# Nanobody design against a Scleractinia glutathione S-transferase-like protein

The target was glutathione S-transferase-like isoform X1 from Scleractinia.

Target sequence: MIVDSTHDLRAKLIRIRFESDPDKKENLIKDFYDNELPARLGGYKAVLKDKDFLVGDKLTYADIALFELLNSFLADGEPVVPKELEKFPLLVEYYKRVLSVPQINDWVVNRDKCSLFP

Starting nanobody, numbered sequentially: QVQLQESGGGLVQPGGSLRLSCAASGSLDNVEFPGWYRQAPGKQREPVAISLDEDELLYAEPVKGRFTISRDNAQNKVYLQMNSLKPEDTAVYYCWLLYYHSPHDSWGQGTQVTVSS

The predicted pose of the binder on its target:
Amino acid sequence: MIVDSTHDLRAKLIRIRFESDPDKKENLIKDFYDNELPARLGGYKAVLKDKDFLVGDKLTYADIALFELLNSFLADGEPVVPKELEKFPLLVEYYKRVLSVPQINDWVVNRDKCSLFP
Amino acid sequence: QVQLQESGGGLVQPGGSLRLSCAASGSLDNVEFPGWYRQAPGKQREPVAISLDEDELLYAEPVKGRFTISRDNAQNKVYLQMNSLKPEDTAVYYCWLLYYHSPHDSWGQGTQVTVSS
Repeated sequence: MIVDSTHDLRAKLIRIRFESDPDKKENLIKDFYDNELPARLGGYKAVLKDKDFLVGDKLTYADIALFELLNSFLADGEPVVPKELEKFPLLVEYYKRVLSVPQINDWVVNRDKCSLFP
Repeated sequence: QVQLQESGGGLVQPGGSLRLSCAASGSLDNVEFPGWYRQAPGKQREPVAISLDEDELLYAEPVKGRFTISRDNAQNKVYLQMNSLKPEDTAVYYCWLLYYHSPHDSWGQGTQVTVSS
């Protein structure tokens, strides 16, 4: 479910990259960040609800998949809260919670970084 | 760290064909999206072909119907079959792989394709 949702979101961005009309491409990018992404984040917030992690009180691969999307894609791999989460306080708290897990934090700080969308 | 090496580039006449190969040092099973990019002199690197899944292959408009992306997981290779080549296809072609649950992609060093009389 979450893994499929993050895959679909990344595929959407790849499809936008293949748009050949530069004005249409710019509009699709704007629509993605203004509409598609907030709708998806709202869905993730709804699944999280009042839980510490997506499945319950323990970190699972669902959290790794969502965190990886948010961190690599929106935070450029930096150990910071991406601005796109500002409209979703529960997701800001969630993101900080996952980032603070020692194994996750070590991974983010020490990994090689590259552009996901050159 | 997976390393990528392209081969199969070269000089070819208009209307000719080339098959590019990308050898990966690791398994393709963890690759979410394999693809090919190209960069013509003085231009930005642009996507050519990306496989989104078995049933969905994306091609840049100028290459649709002429280029085909494919993969061989047993040999850890990704291919780009290029048919009916035009001078406008002249560029350095780069293999590109995006991995599941990874913050980064991998790029090859590039292989030159020159289409000229």

All structures and outcomes here are computed predictions, and none was tested experimentally.

## Trial 1: F33G/H101K

Carrying F33G/H101K, the binder was predicted to attach far less firmly than the starting design. Phe33 in CDR1 had rested against the target's helical residues His7, Ala11 and Ile14, and His101 in CDR3 against target Val3. The variant could not be placed reliably. Glycine removes the whole aromatic side chain, a plausible cause, although the lysine may have contributed.

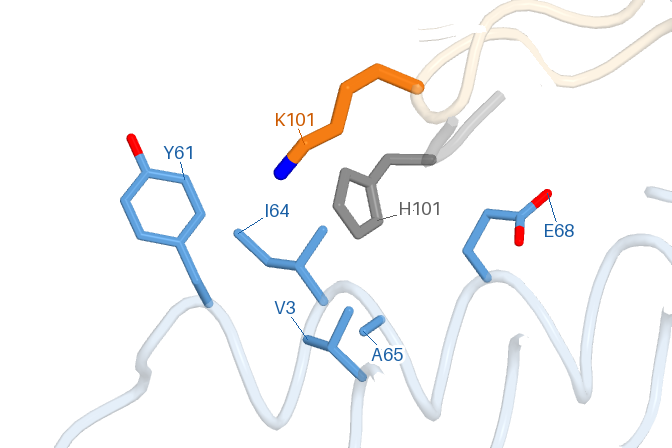
H101K overlaid on the earlier pose near target Val3, Tyr61 and Glu68, with the old side chain gray, the new one orange and target residues blue. The close-ups each come from a single predicted structure, whose polar contacts are dashed; the description keeps to bonds found in a majority of the models.

## Trial 2: L58Y/Y99S

L58Y/Y99S against the best design so far: the advantage in predicted binding went to the latter. Leu58 in CDR2 had nestled against target Ile14, Arg15 and Phe18, while Tyr99 in CDR3 only grazed target Arg10. The variant's position was uncertain, so its contacts could not be read. Tyrosine may have been too bulky for the leucine's site.

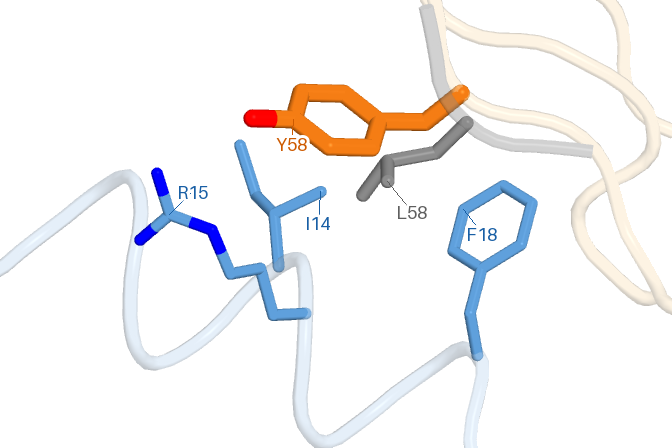
L58Y overlaid on the earlier pose, with target Ile14, Arg15 and Phe18.

## Trial 3: P103I/H104G

With P103I/H104G introduced, predicted affinity rose, and both CDR3 mutations were carried forward. Pro103 had touched target Trp107 and Arg111, and isoleucine kept the tryptophan contact. His104 had only brushed target Asp112, whereas Gly104 hydrogen-bonded through its backbone to target Glu68. The binder's His101 left target Val3. Replacing a rigid proline and adding a flexible glycine may together have let the loop settle closer.

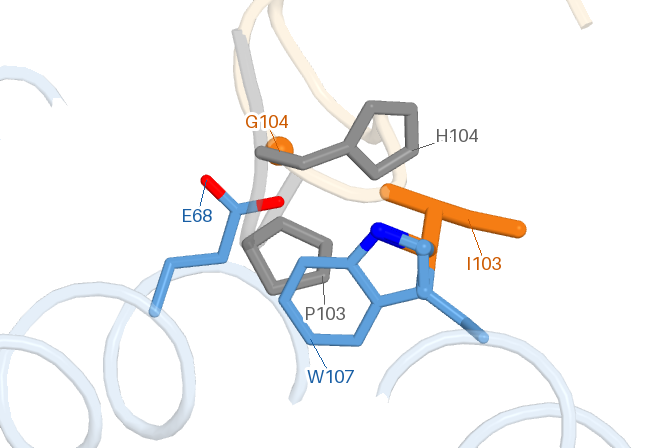
P103I/H104G with target Glu68 and Trp107, the old binder overlaid on the new pose.

## Trial 4: F33T/L58Q/Y100Q

The F33T/L58Q/Y100Q variant was expected to bind far less tightly than the best design so far. Phe33 had covered target His7, Arg10, Ala11 and Ile14, Leu58 had lain beside target Phe18, and Tyr100 in CDR3 had skimmed target Val3 and His7. No dependable binding mode emerged. Making all these side chains more polar probably removed too much hydrophobic contact.

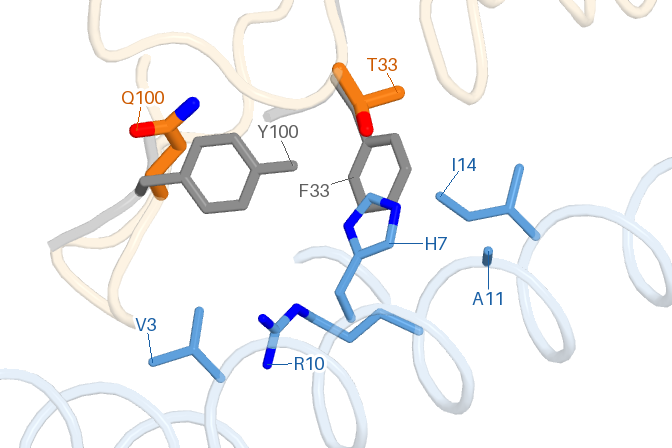
F33T and Y100Q overlaid on the earlier pose, with target Val3, His7, Arg10, Ala11 and Ile14.

## Trial 5: L98Y/I103F

L98Y/I103F did essentially nothing to predicted binding and was not kept. Leu98 in CDR3 had scarcely reached target Arg10, whereas tyrosine lay against target Arg10 and Leu116 and hydrogen-bonded to Glu68. Phe103 added target Phe67 and Glu68 to the Trp107 contact. However, the binder's Gly104 lost its bond to Glu68, and its Glu56 no longer rested against target Arg15. Gains and losses may have cancelled.

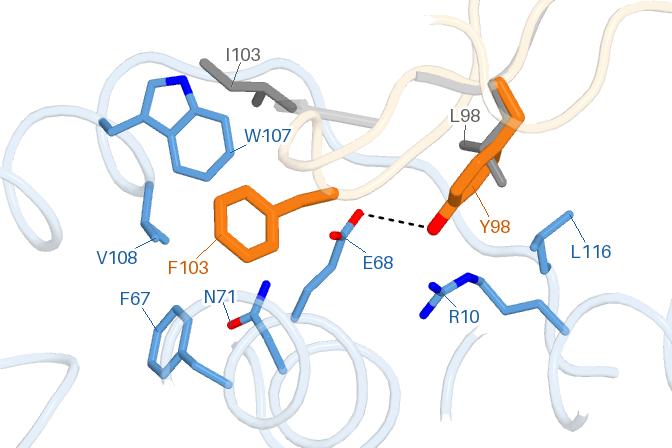
L98Y/I103F with target Arg10, Phe67, Glu68, Trp107 and Leu116, the old binder overlaid on the new pose.

## Trial 6: F33T/I50F/Y100F

Carrying F33T/I50F/Y100F, the binder was modelled as attaching far less firmly than the best design so far. Thr33 retained only a glancing contact with target Ile14 from the broad patch that phenylalanine had covered. Phe50 in CDR2 kept isoleucine's contacts with target Ile14 and Phe18 and added Leu116, while Phe100 settled against target His7. These gains apparently could not replace the ring at position 33.

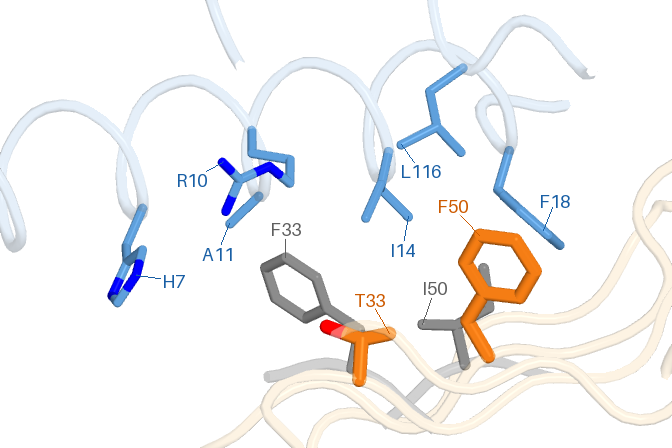
F33T and I50F with target His7, Arg10, Ala11, Ile14, Phe18 and Leu116.

## Trial 7: Y59I/G104T

Between Y59I/G104T and the best design so far, predicted binding favored the latter. Position 59 in CDR2 only brushed target Phe18 with either side chain. Thr104 lost glycine's backbone hydrogen bond to target Glu68 and merely grazed Arg111 and Asp112. A branched residue may have disfavored the loop shape that this bond needed.

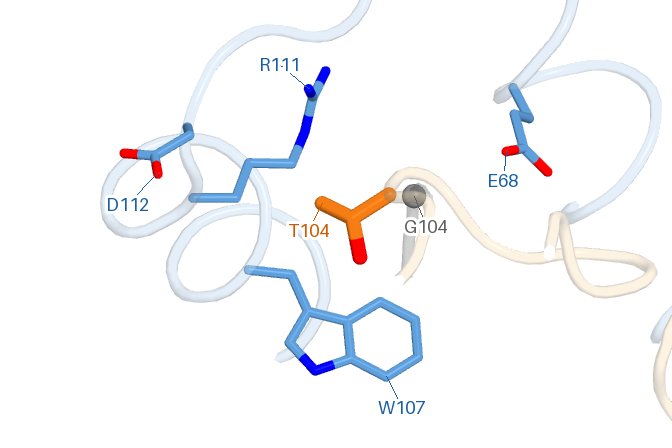
G104T with target Glu68, Trp107, Arg111 and Asp112.

## Trial 8: L52Q/W96F

With L52Q/W96F introduced, computed affinity fell below that of the best design so far. Leu52 in CDR2 had contacted target Ala11, Ile14 and Arg15, and glutamine lost the arginine. Phe96 in CDR3 touched target Leu116, as tryptophan had. The likelier cost was placing a polar amide on a largely nonpolar patch, though neither mutation was tried alone.

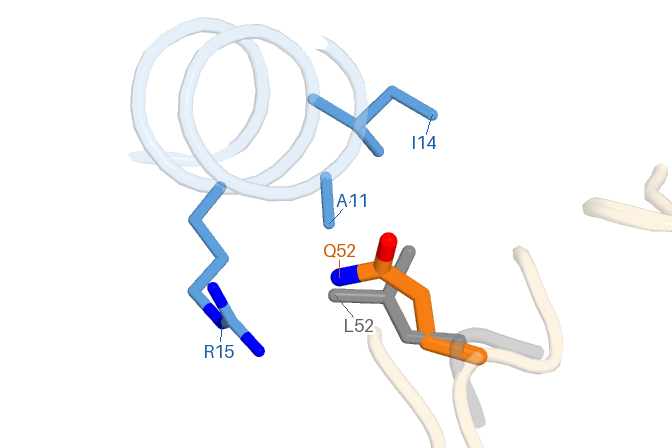
L52Q with target Ala11, Ile14 and Arg15.

## Trial 9: I50Y/L98M/H101S

The I50Y/L98M/H101S variant was predicted to bind far less tightly than the best design so far. Tyr50 still met target Ile14 and Phe18, Met98 made fuller contact with target Arg10, and Ser101 touched target Tyr61 as histidine had. Yet the binder shifted, and its Leu52 left target Ala11. The larger ring at position 50 may have displaced it, but the contacts do little to explain so large a drop.

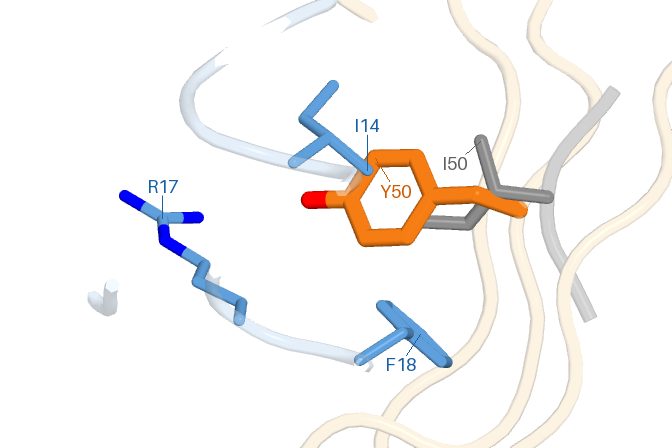
I50Y with target Ile14, Arg17 and Phe18.

## Trial 10: D53N/L58K/W96N

D53N/L58K/W96N left predicted binding essentially unchanged and was not kept. Position 53 in CDR2 had no stable target contact before or after. Lys58 kept target Phe18 but lost Ile14 and Arg15, and Asn96 lost target Leu116. The binder shifted, bringing its Tyr37 to target Cys114 and its Tyr100 to target His7. These contacts may have compensated, so the tie did not show that Leu58 was dispensable.

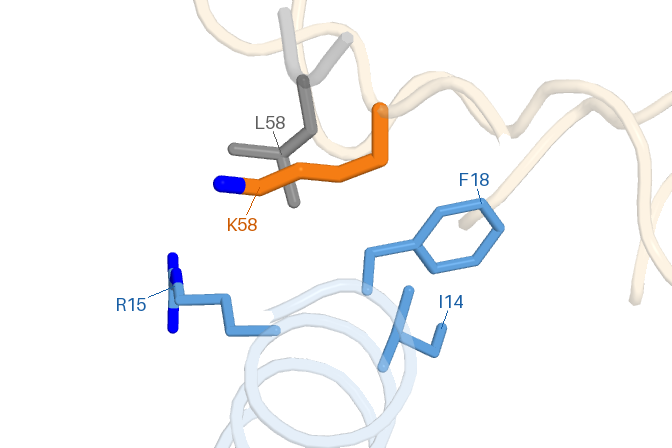
L58K with target Ile14, Arg15 and Phe18.

## Trial 11: L58F/Y59W/I103T

Carrying L58F/Y59W/I103T, the binder was expected to attach far less firmly than the best design so far. The variant had no trustworthy placement. Added aromatic bulk in CDR2 may have crowded target Phe18, which Leu58 and, lightly, Tyr59 had touched. Threonine also offered target Trp107 less nonpolar surface than isoleucine. These effects could not be separated.

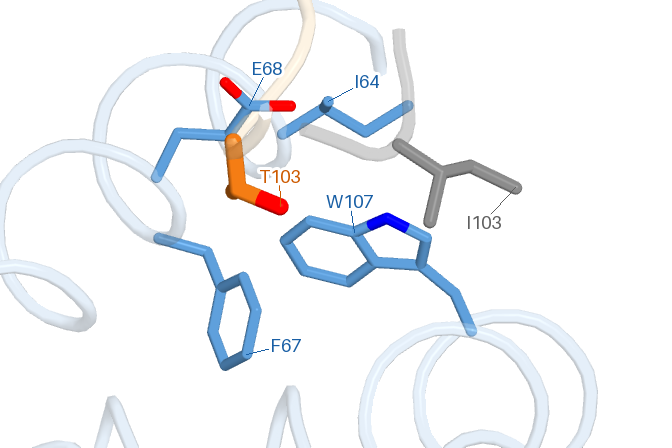
I103T overlaid on the earlier pose, with target Ile64, Phe67, Glu68 and Trp107.

## Trial 12: F33M/L58Y

F33M/L58Y against the best design so far: the predicted binding advantage lay with the latter. Met33 kept target Arg10, Ala11 and Ile14 but lost His7. Tyr58 kept target Arg15 and Phe18 but lost Ile14. Both replacements preserved some hydrophobic character while covering less of the helix, which suggests that shape mattered too.

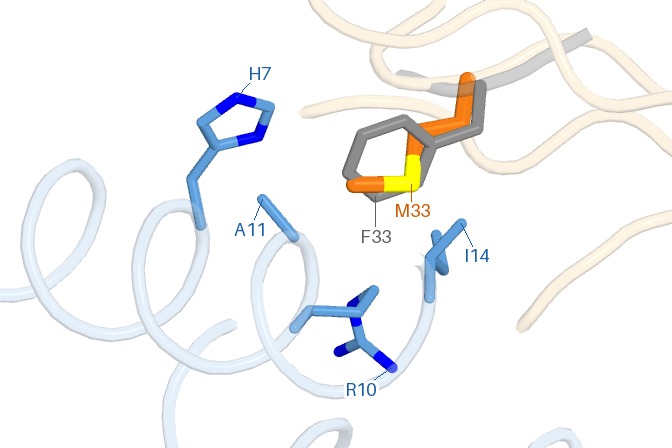
F33M with target His7, Arg10, Ala11 and Ile14.

## Trial 13: L52K/D53N/I103Y

With L52K/D53N/I103Y introduced, predicted affinity fell far below that of the best design so far. The variant's placement was unresolved. Lysine put a positive charge where leucine had touched target Ala11, Ile14 and the positive Arg15, a plausible conflict. Tyr103, replacing the isoleucine beside target Trp107, may also have fitted poorly. D53N was less suspect, having appeared in the tie of trial 10.

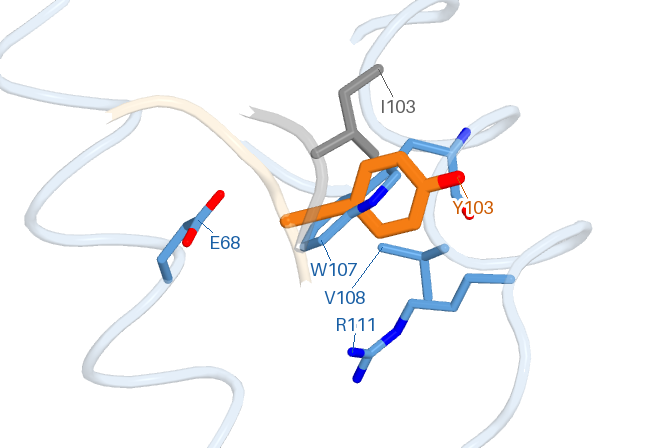
I103Y overlaid on the earlier pose, with target Glu68, Trp107, Val108 and Arg111.

## Trial 14: P34V/Y59F/L98K

The P34V/Y59F/L98K variant was predicted to bind more tightly than the best design so far, and replaced it. Position 34 in CDR1 still made no stable target contact, and position 59 still only skimmed target Phe18. Lys98 formed a salt bridge with target Glu68 that leucine could not make, despite lying near the like-charged target Arg10. Binder framework residues also gained contacts: Tyr37 and Pro47 with target Leu116, and Arg45 with target Cys114. The salt bridge is a plausible contributor, but was not isolated.

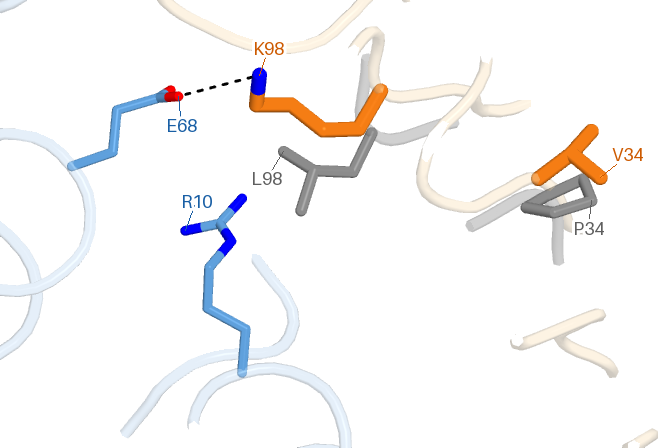
L98K and P34V with target Arg10 and Glu68.

## Trial 15: D53E/E56D

D53E/E56D made essentially no difference to predicted binding and was not kept. The longer Glu53 just reached target His7. The shorter Asp56 in CDR2 preserved the salt bridge to target Arg15 but no longer lay against it, while the binder's Phe33 and Trp96 picked up target Phe117. Charge seemed to matter more than length at position 56.

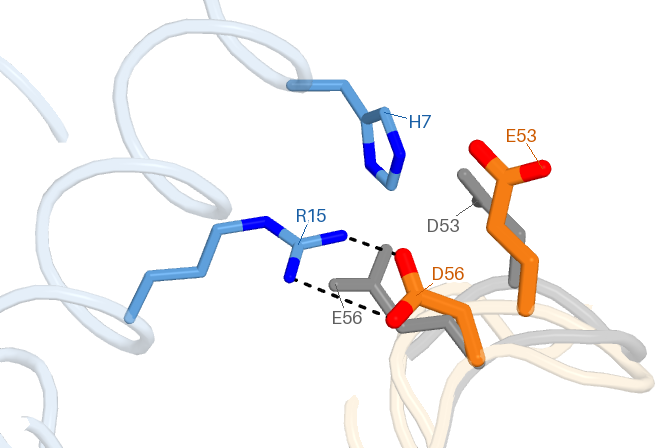
D53E/E56D with target His7 and Arg15.

## Trial 16: D55E/Y99E/S102R

Carrying D55E/Y99E/S102R, the binder was predicted to attach more firmly than the best design so far, and all three mutations were kept. Positions 55 in CDR2 and 99 in CDR3 had no stable target contact before or after. Arg102 in CDR3 only grazed target Ile64 and Glu68, like the serine before it, and the binder's Tyr100 lost target His7. The contacts do not explain the gain.

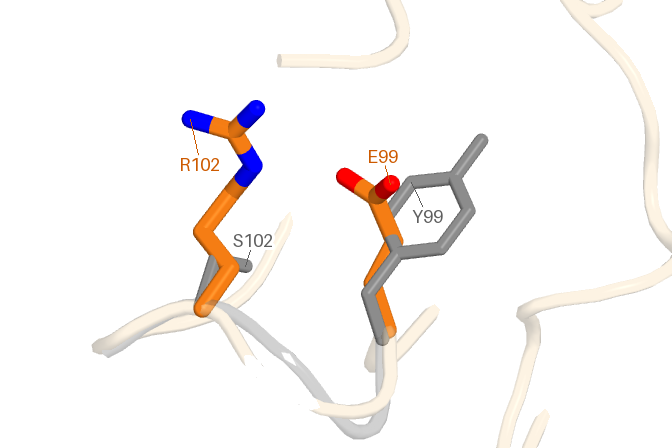
S102R and Y99E, with no target residue close enough to be drawn.

## Final design: P34V/D55E/Y59F/L98K/Y99E/S102R/P103I/H104G

The best design combined the mutations of trials 3, 14 and 16. It was predicted to bind far better than the start, with a confidently modelled interface.

Final sequence: QVQLQESGGGLVQPGGSLRLSCAASGSLDNVEFVGWYRQAPGKQREPVAISLDEEELLFAEPVKGRFTISRDNAQNKVYLQMNSLKPEDTAVYYCWLKEYHRIGDSWGQGTQVTVSS

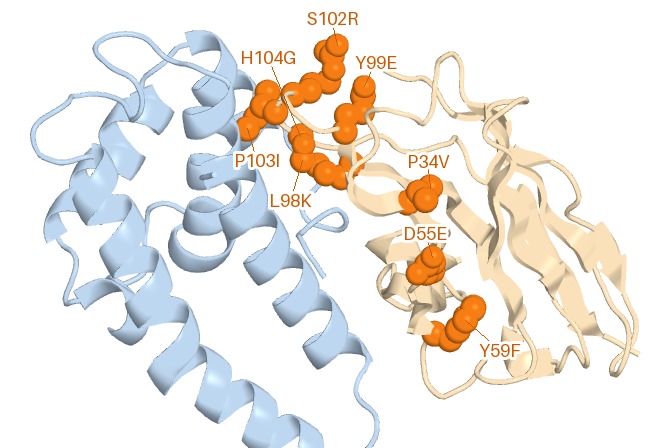
The final complex, with the target pale blue, the binder pale orange and side chains that differ from the start as orange spheres.

## What this target wants from a binder

The predictions favor close hydrophobic cover of the target helix running from His7 to Phe18. On the binder, that means an aromatic Phe33 and aliphatic Ile50, Leu52 and Leu58. Acidic binder residues complement the helix's arginines: Glu32 pairs with Arg10, and glutamate or aspartate at position 56 with Arg15.

In CDR3, they favor a hydrophobic residue at position 103, where the final isoleucine met target Ile64, Phe67, Glu68, Ile104 and Trp107. Target Glu68 is served by the backbone of Gly104 and the positive charge of Lys98. The binder's framework extends the interface, with Arg45 forming a salt bridge to target Asp112.

The predictions argue against replacing Phe33, putting aromatic rings at 50 or 58, polar or charged residues at 52, threonine or tyrosine at 103, and threonine at 104. Every trial combined mutations, so these preferences remain inferences.